# A nanobody against a DUF1450 protein, one side chain at a time

A valine on one strand of this target offers a binder both a greasy side chain to lean on and a backbone to pair with. Around it lie helices carrying charged residues and a C-terminal tail. The target is a DUF1450 domain-containing protein from Alicyclobacillus, possibly a single domain of it, and the binder is a 123-residue nanobody.

Target sequence: MNVDLEWCVKNAPTGVREAIERVRAERPGVTVRKYACVEQCGLCARGPFALVGGAVVAAERPECLAQRLLAAIDEATGGIGHSRLPST

Starting nanobody: EVQLVESGGRLVRTGGSLRLSCAASGFTSDDIAIGWFRQAPGKEREVVAAILLNIGFPWHADFVKGRFTISRDNAKNTVYLQMNSLKPEDTAVYYCAAVGEVIRLNPKDYDYWGQGTQVTVSS

Computed backbone of the complex, before any changes:
Amino acid sequence: MNVDLEWCVKNAPTGVREAIERVRAERPGVTVRKYACVEQCGLCARGPFALVGGAVVAAERPECLAQRLLAAIDEATGGIGHSRLPST
Amino acid sequence: EVQLVESGGRLVRTGGSLRLSCAASGFTSDDIAIGWFRQAPGKEREVVAAILLNIGFPWHADFVKGRFTISRDNAKNTVYLQMNSLKPEDTAVYYCAAVGEVIRLNPKDYDYWGQGTQVTVSS
Repeated sequence: MNVDLEWCVKNAPTGVREAIERVRAERPGVTVRKYACVEQCGLCARGPFALVGGAVVAAERPECLAQRLLAAIDEATGGIGHSRLPST
Repeated sequence: EVQLVESGGRLVRTGGSLRLSCAASGFTSDDIAIGWFRQAPGKEREVVAAILLNIGFPWHADFVKGRFTISRDNAKNTVYLQMNSLKPEDTAVYYCAAVGEVIRLNPKDYDYWGQGTQVTVSS
């Protein structure tokens, strides 16, 4: 089962590449796509981010991003159902 | 109960500015994304901007880049859309919506929606 992990080269100064490499090592079945210029790249200086199945995953630091990406990949590839907001 | 209440929509002239607010309540966590969407007459609802509420990470659609800015207050219960250099093409009902943990770009993925606020930009 494949999910796309997409990231933007203009986001590299945030350290996103480090997170992508960890995801590749820990989930070798994921398809990683690198883009030079996509619509989402307009925010590349704000922090590390990547897309999993079209959802924008972001964090303050690359190590935190890696953890969030792994969780998002697991959810998209057959984990427990999609997130839903809990109600009070 | 989760509630999203938009405010601030009104009539403005081309080139004008407007700030929309989305008051969010009833969430058990601030690990959510809040998005602004719009729907013009005869068109499908489309994403304008979104924000991860807990860390303030913003995302903006390319068609509004440089004109609209999403932000949130320090208490993390109100999300704003600052709209500058408004054009007649920006006329629409603007909605805020919420979903868990990550920014979704497809309106179908959002769990909770506000009632909408009308923005009208005259020539």

Nothing here is measured in a lab: every structure and every effect is a computed prediction. Residues are numbered sequentially along each chain, not by an antibody scheme. Each variant makes one replacement in the parent, meaning the best design so far, and CDR1, CDR2 and CDR3 are the nanobody's binding loops.

## Edges of CDR1 and CDR2

Q: The binder's Thr28, in CDR1, only grazes Pro86 and Ser87 in the target's tail. What does T28I do to predicted affinity?

A: It leaves it about unchanged, and the parent stays. Ile28 finds no lasting contact, so its added hydrocarbon probably has nothing to bury against.

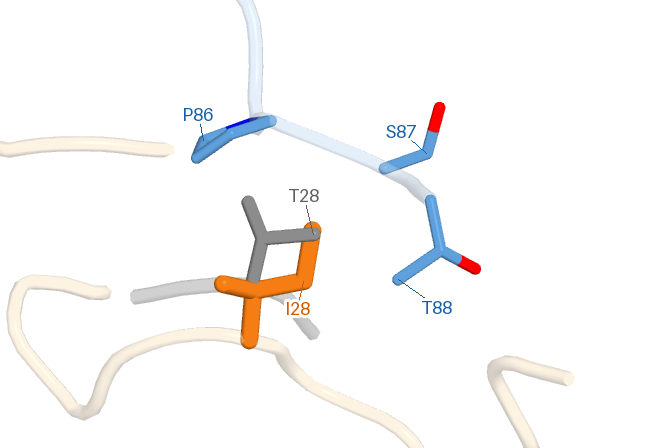
T28I beside target Pro86, Ser87 and Thr88, with the old side chain in gray, the new one in orange and target residues in blue. Each close-up shows one of several predicted models, with close polar atoms joined by dashes; some don't hold up in repeat predictions, and the text doesn't count them.

Q: Pro58 in CDR2 rests against the target's Arg46. Would P58R hurt the binder's modelled grip?

A: No, predicted binding holds steady, and the parent is kept. Arg58 just brushes target Gln40, while the binder's Phe57 gains a contact with target Val56. The proline ring seems dispensable.

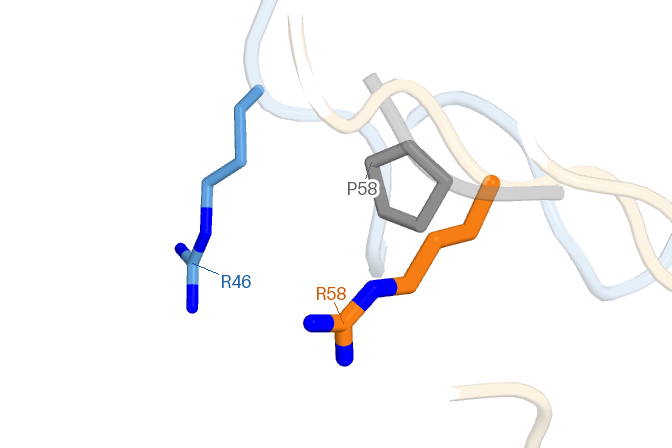
P58R, shown with target Arg46.

## CDR3 along the strand and tail

Q: Ile103 in CDR3 lies against target Val56, and their backbones share a hydrogen bond. Is I103M predicted to bind less well than the parent?

A: Yes, far less well. The variant cannot be placed on the target with confidence, so there are no new contacts to read. Isoleucine branches next to the backbone and favors an extended strand shape, which flexible methionine may support poorly.

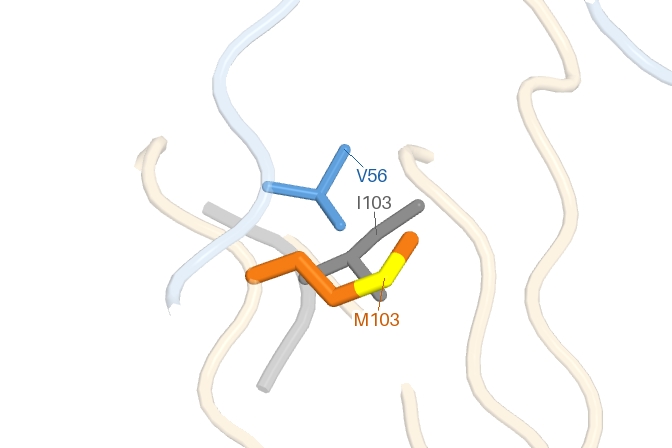
I103M, shown with target Val56.

Q: Leu105 in CDR3 makes only glancing contact with target Gly54 and Val56. Rank L105K against the parent: which is predicted to bind more strongly?

A: The variant, by a wide margin, and it becomes the parent. Lys105 forms a hydrogen bond to the backbone of target Gly54. A lysine's amino group can donate to a backbone carbonyl, as a leucine side chain cannot, so the gain plausibly comes from trading underused hydrocarbon for a specific polar link.

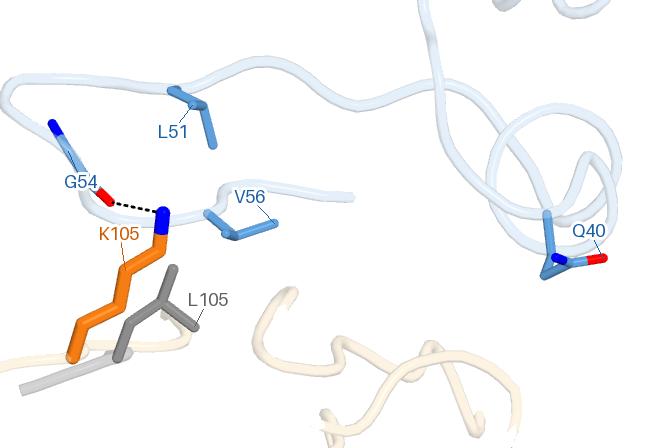
L105K among target Gln40, Leu51, Gly54 and Val56.

Q: Gly100 in CDR3 sits just within reach of target Leu85. Imagine a binder that differs from the parent only by G100L. How would its computed affinity compare?

A: It is much lower, and the complex is too uncertain to interpret. There may be no room for a leucine, or the loop may need a backbone shape that glycine adopts more easily.

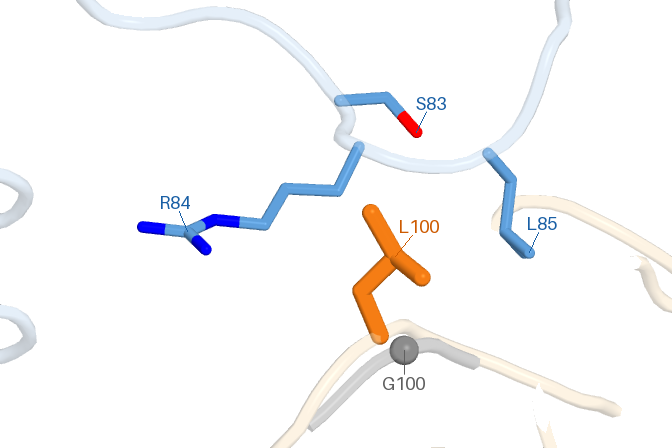
G100L beside target Ser83, Arg84 and Leu85.

## CDR2 around the target's Ala58

Q: The binder's Phe57 nestles among target Leu43, Arg46, Phe49 and Ala58. Does predicted binding survive F57I intact?

A: No, it weakens sharply, and no dependable arrangement emerges. Isoleucine is also hydrophobic, which suggests that shape matters: a broad, flat ring can span this patch where a smaller, branched side chain may not.

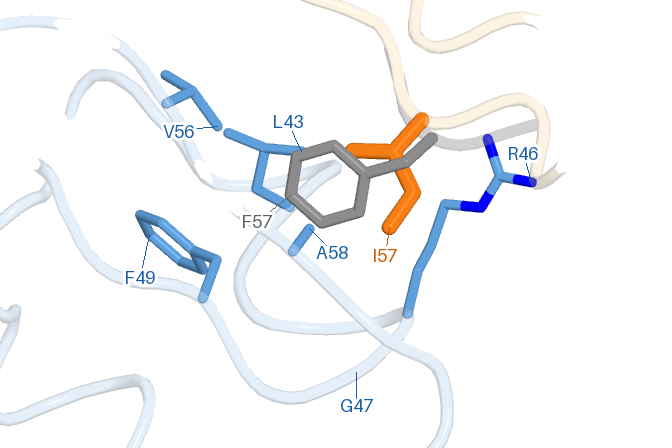
F57I among target Leu43, Arg46, Gly47, Phe49, Val56 and Ala58.

Q: The binder's Ile55 lies across target Ala58, Ala59 and Glu60. What does I55K do to predicted affinity?

A: It lowers it greatly, leaving the binder's position unresolved. A lysine near a glutamate looks attractive on paper, but any charge pairing seems unable to make up for the isoleucine's nonpolar fit over the alanines.

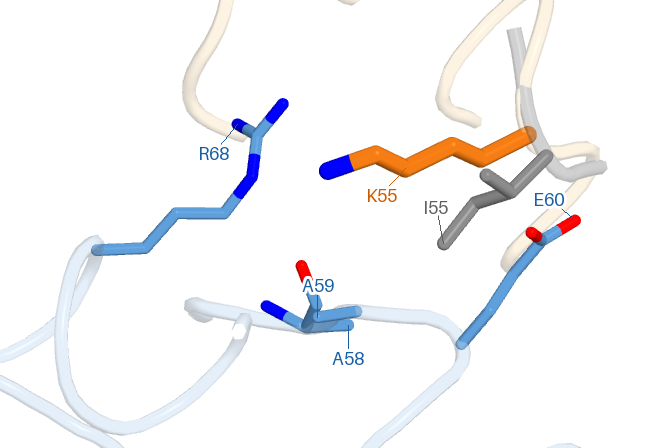
I55K laid onto the earlier design's pose, with target Ala58, Ala59, Glu60 and Arg68.

## CDR3 from the target's Val56 to its His82

Q: The binder's Ile103 meets target Val56 through both packing and backbone pairing. Would I103P hurt the modelled grip?

A: Yes, it would be expected to weaken binding severely, and no credible complex results. Proline has no backbone NH to donate and fits strands poorly. Together with the methionine result, this suggests that the position needs a well-fitting, strand-friendly residue.

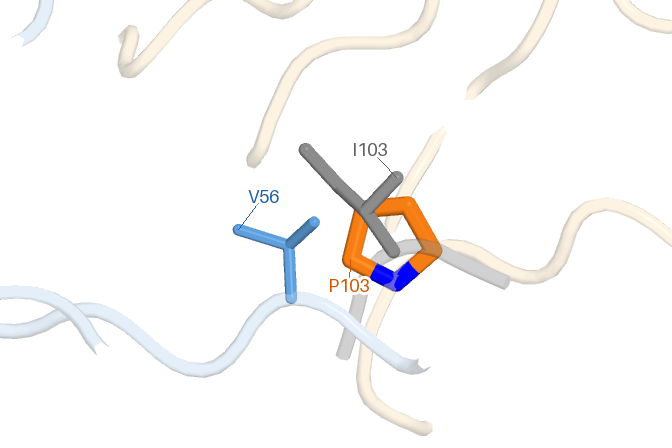
I103P laid onto the earlier design's pose, with target Val56.

Q: Asp109 in CDR3 touches target His82 and hydrogen-bonds to it through the binder's backbone. Is D109L predicted to bind less well than the parent?

A: Yes, less well. Leu109 still touches His82, but the hydrogen bond is gone, as is the one from binder Lys105 to target Gly54. The aspartate may help hold this stretch of CDR3 in shape.

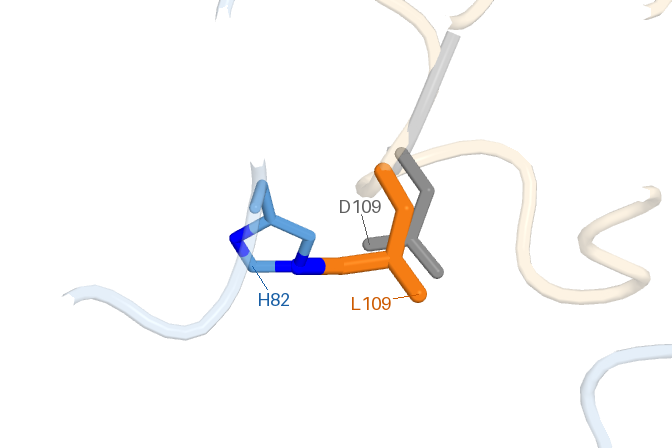
D109L, shown with target His82.

Q: Arg104 in CDR3 forms a salt bridge with target Glu75 and leans on target His82. Between R104I and the parent, which has the stronger computed binding?

A: The parent, by far. The variant has no trustworthy placement. Isoleucine lacks both the charge and the reach of arginine, so losing the salt bridge is a likely part of the cost.

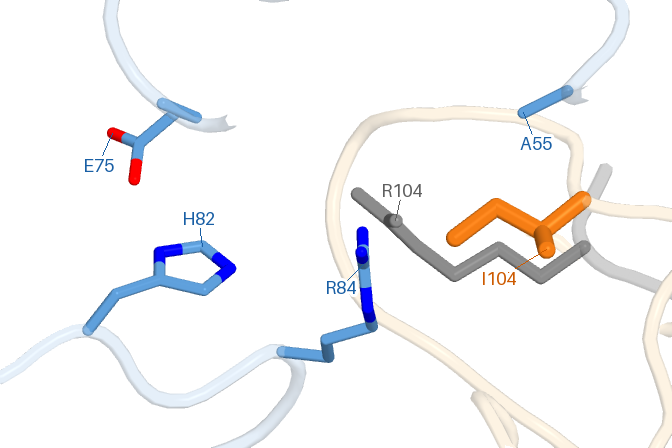
R104I among target Ala55, Glu75, His82 and Arg84.

## The aliphatic side chains of CDR2 and CDR1

Q: The binder's Ile55 covers target Ala58 through Glu60. Imagine trimming it by one carbon with I55V. How would predicted affinity compare?

A: It falls far below the parent's, with no clear binding geometry. Valine keeps the branching and the nonpolar character, so the isoleucine's extra length appears to matter.

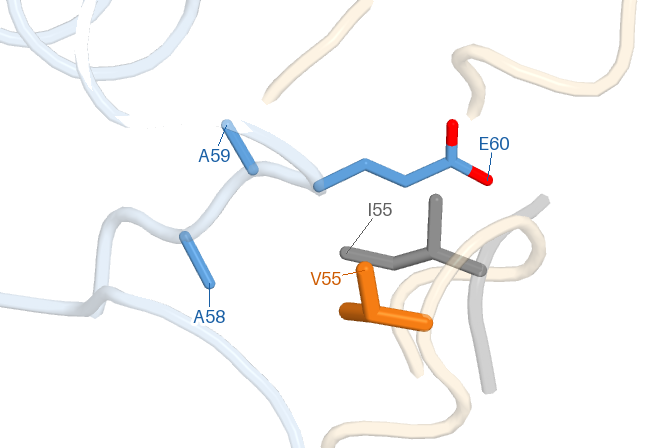
I55V beside target Ala58, Ala59 and Glu60.

Q: Leu52 in CDR2 presses on target Ala58. Does modelled binding come through L52V intact?

A: No, it drops steeply, and the docking becomes uncertain. Alanine hardly projects from the target's surface, so the binder has to supply the reach, and valine probably falls short.

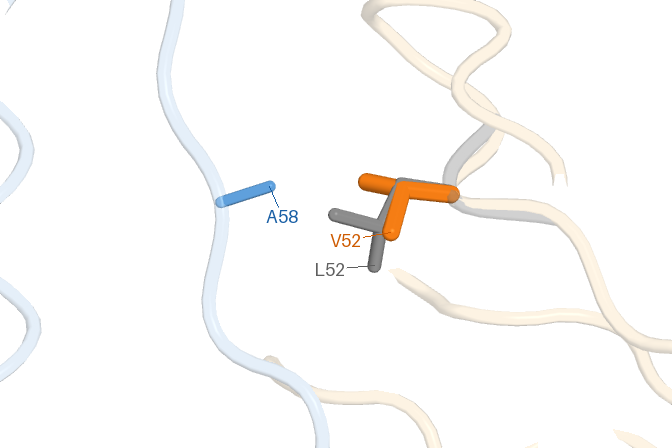
L52V laid onto the earlier design's pose, with target Ala58.

Q: L52F puts a larger side chain in place of that same leucine against target Ala58. What does it do to predicted affinity?

A: It lowers it drastically, again without a reliable complex. With smaller and larger hydrophobic residues both faring badly, the space seems closely matched to leucine.

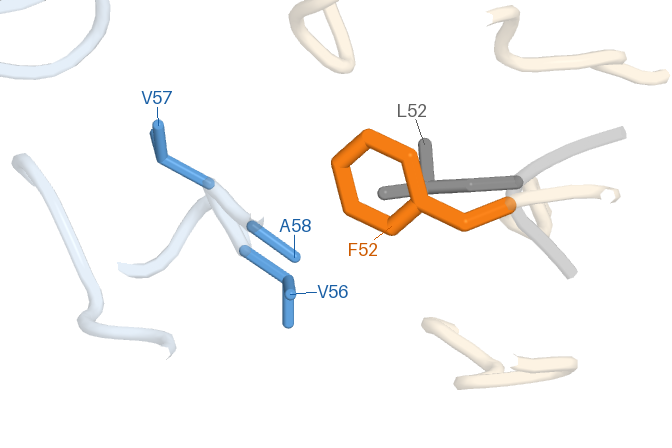
L52F beside target Val56, Val57 and Ala58.

Q: Ile32 in CDR1 sits against Leu85 in the target's tail. Would I32Y hurt the predicted grip?

A: Yes, badly, and the variant settles into no convincing position. Tyrosine's long ring and polar hydroxyl may crowd a spot where the binder's Phe27 and Tyr112 also meet Leu85.

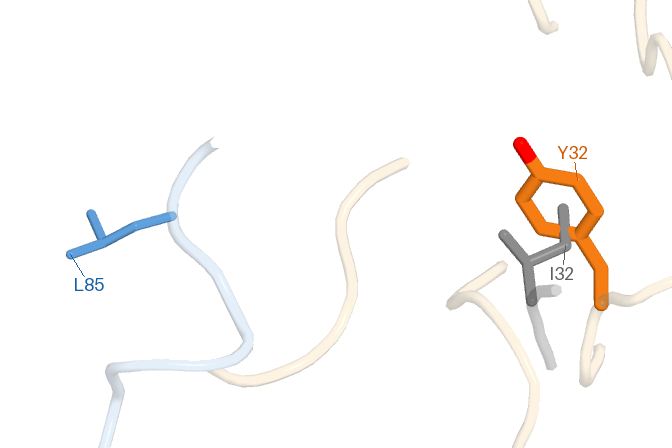
I32Y, shown with target Leu85.

## CDR3 between strand and helix

Q: Val102 in CDR3 contacts target Val57. Is V102Y predicted to bind less well than the parent?

A: No, it is predicted to bind better, and it becomes the parent, with Lys105 carried along. Tyr102 keeps the Val57 contact and extends to Ala72 on a target helix, touching it and hydrogen-bonding to its backbone. The benefit likely comes from bridging strand and helix with a ring that ends in a hydroxyl.

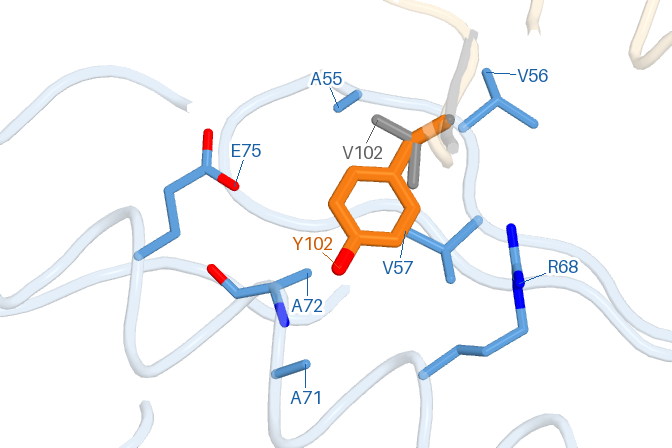
V102Y among target Ala55, Val56, Val57, Arg68, Ala71, Ala72 and Glu75.

Q: The binder's Tyr102 now spans target Val57 and Ala72. Rank Y102K against this parent: which is expected to bind more strongly?

A: The parent, by a large margin, and the variant's contacts cannot be read reliably. Lysine is long and can donate hydrogen bonds, but it would bring a charge into largely nonpolar surroundings near target Arg68. Valine and tyrosine may both be accepted because they offer uncharged packing surface.

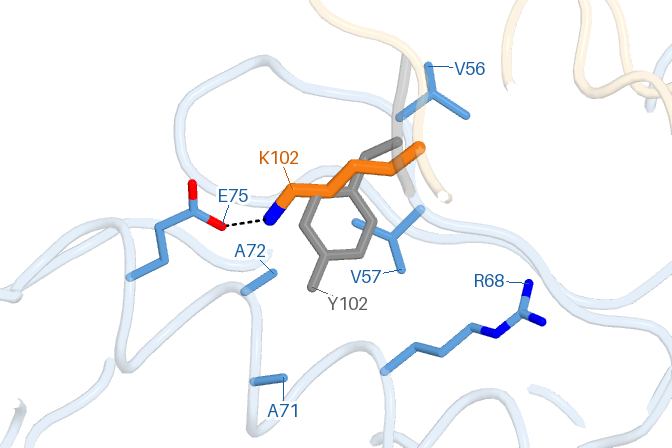
Y102K among target Val56, Val57, Arg68, Ala71, Ala72 and Glu75.

## Across the CDR2 loop

Q: The binder's Leu53 has no consistent contact with the target. Imagine the parent with only L53W added. How would its computed affinity compare?

A: It is roughly unchanged, and the replacement is not kept. Trp53 makes no stable contact either, which probably explains why so much bulk is tolerated right next to the demanding Leu52.

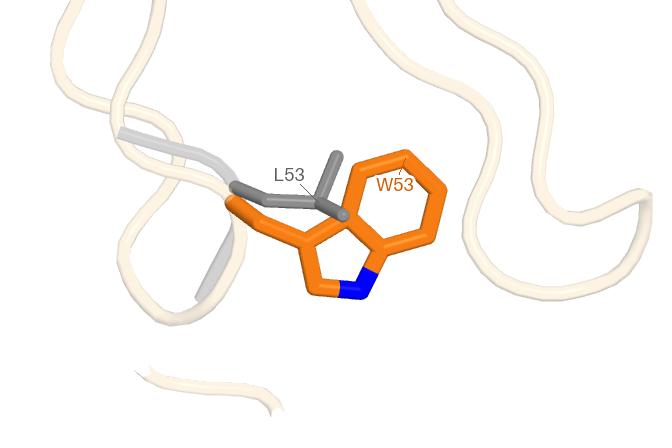
L53W, with no target residue close enough to be drawn.

Q: In the parent carrying Tyr102, the binder's Ile55 still lies over target Ala58, Ala59 and Glu60. Does predicted binding survive I55V in this setting?

A: No, it weakens, though less severely than before. This time the contacts are readable: Val55 keeps Glu60 but loses the alanines, supporting the idea that it is too short. Tyr102 may steady the complex enough to soften the loss.

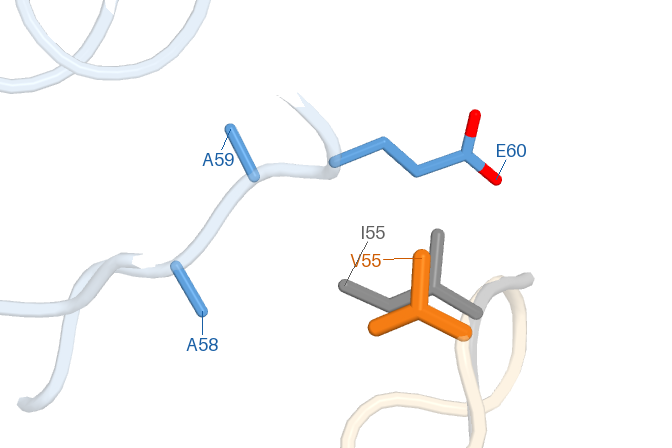
I55V in the Tyr102 parent, beside target Ala58, Ala59 and Glu60.

## CDR3 beside the tail

Q: The binder's Asp109 hydrogen-bonds through its backbone to target His82. What does D109Y do to predicted affinity?

A: It lowers it, and the parent stays. Tyr109 keeps that bond, but the binder's Val99 and Arg104 lose touch with His82, Arg104 picks up target Ala55, and Lys105 loses its bond to target Gly54. Both replacements at 109 break that Lys105 link, which points to an indirect role for aspartate in organizing the loop.

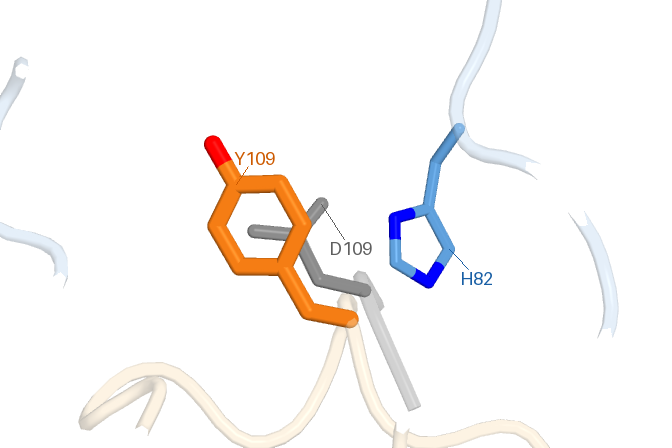
D109Y, shown with target His82.

## The whole interface

The best design overall is L105K+V102Y. It is predicted to bind far better than the starting nanobody, though its modelled interface carries only moderate confidence.

Final sequence: EVQLVESGGRLVRTGGSLRLSCAASGFTSDDIAIGWFRQAPGKEREVVAAILLNIGFPWHADFVKGRFTISRDNAKNTVYLQMNSLKPEDTAVYYCAAVGEYIRKNPKDYDYWGQGTQVTVSS

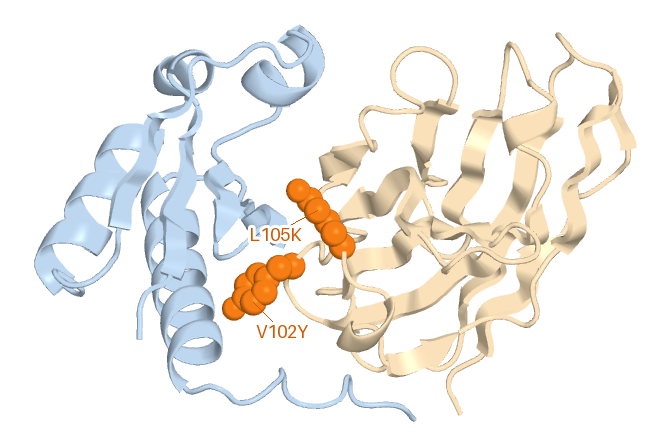
The whole final complex, with the target in pale blue, the binder in pale orange and the side chains changed by L105K+V102Y as orange spheres.

What does this target want from a binder? The predictions favor a CDR3 that runs along the target's strand with a distinct job at each position. Ile103 pairs with target Val56, and tyrosine at 102 bridges target Val57 and Ala72. Arg104 supplies a long, positive partner for target Glu75, and lysine at 105 reaches the backbone of target Gly54. Both retained replacements add a hydrogen bond to the target's backbone, a reminder to look beyond its side chains for partners.

Elsewhere, the predictions favor hydrophobic side chains of a particular size and shape: the binder's Leu52, Ile55 and aromatic Phe57 around target Ala58, and its Ile32 against target Leu85. They also favor keeping the binder's Gly100 and Asp109, possibly for the sake of CDR3's shape.

They argue against resizing those close-fitting hydrophobic residues, placing lysine at 55 or 102, putting methionine or proline at 103, or trading Arg104 for a nonpolar residue. The replacements tried at binder positions 28, 53 and 58 are tolerated, but bring no predicted gain.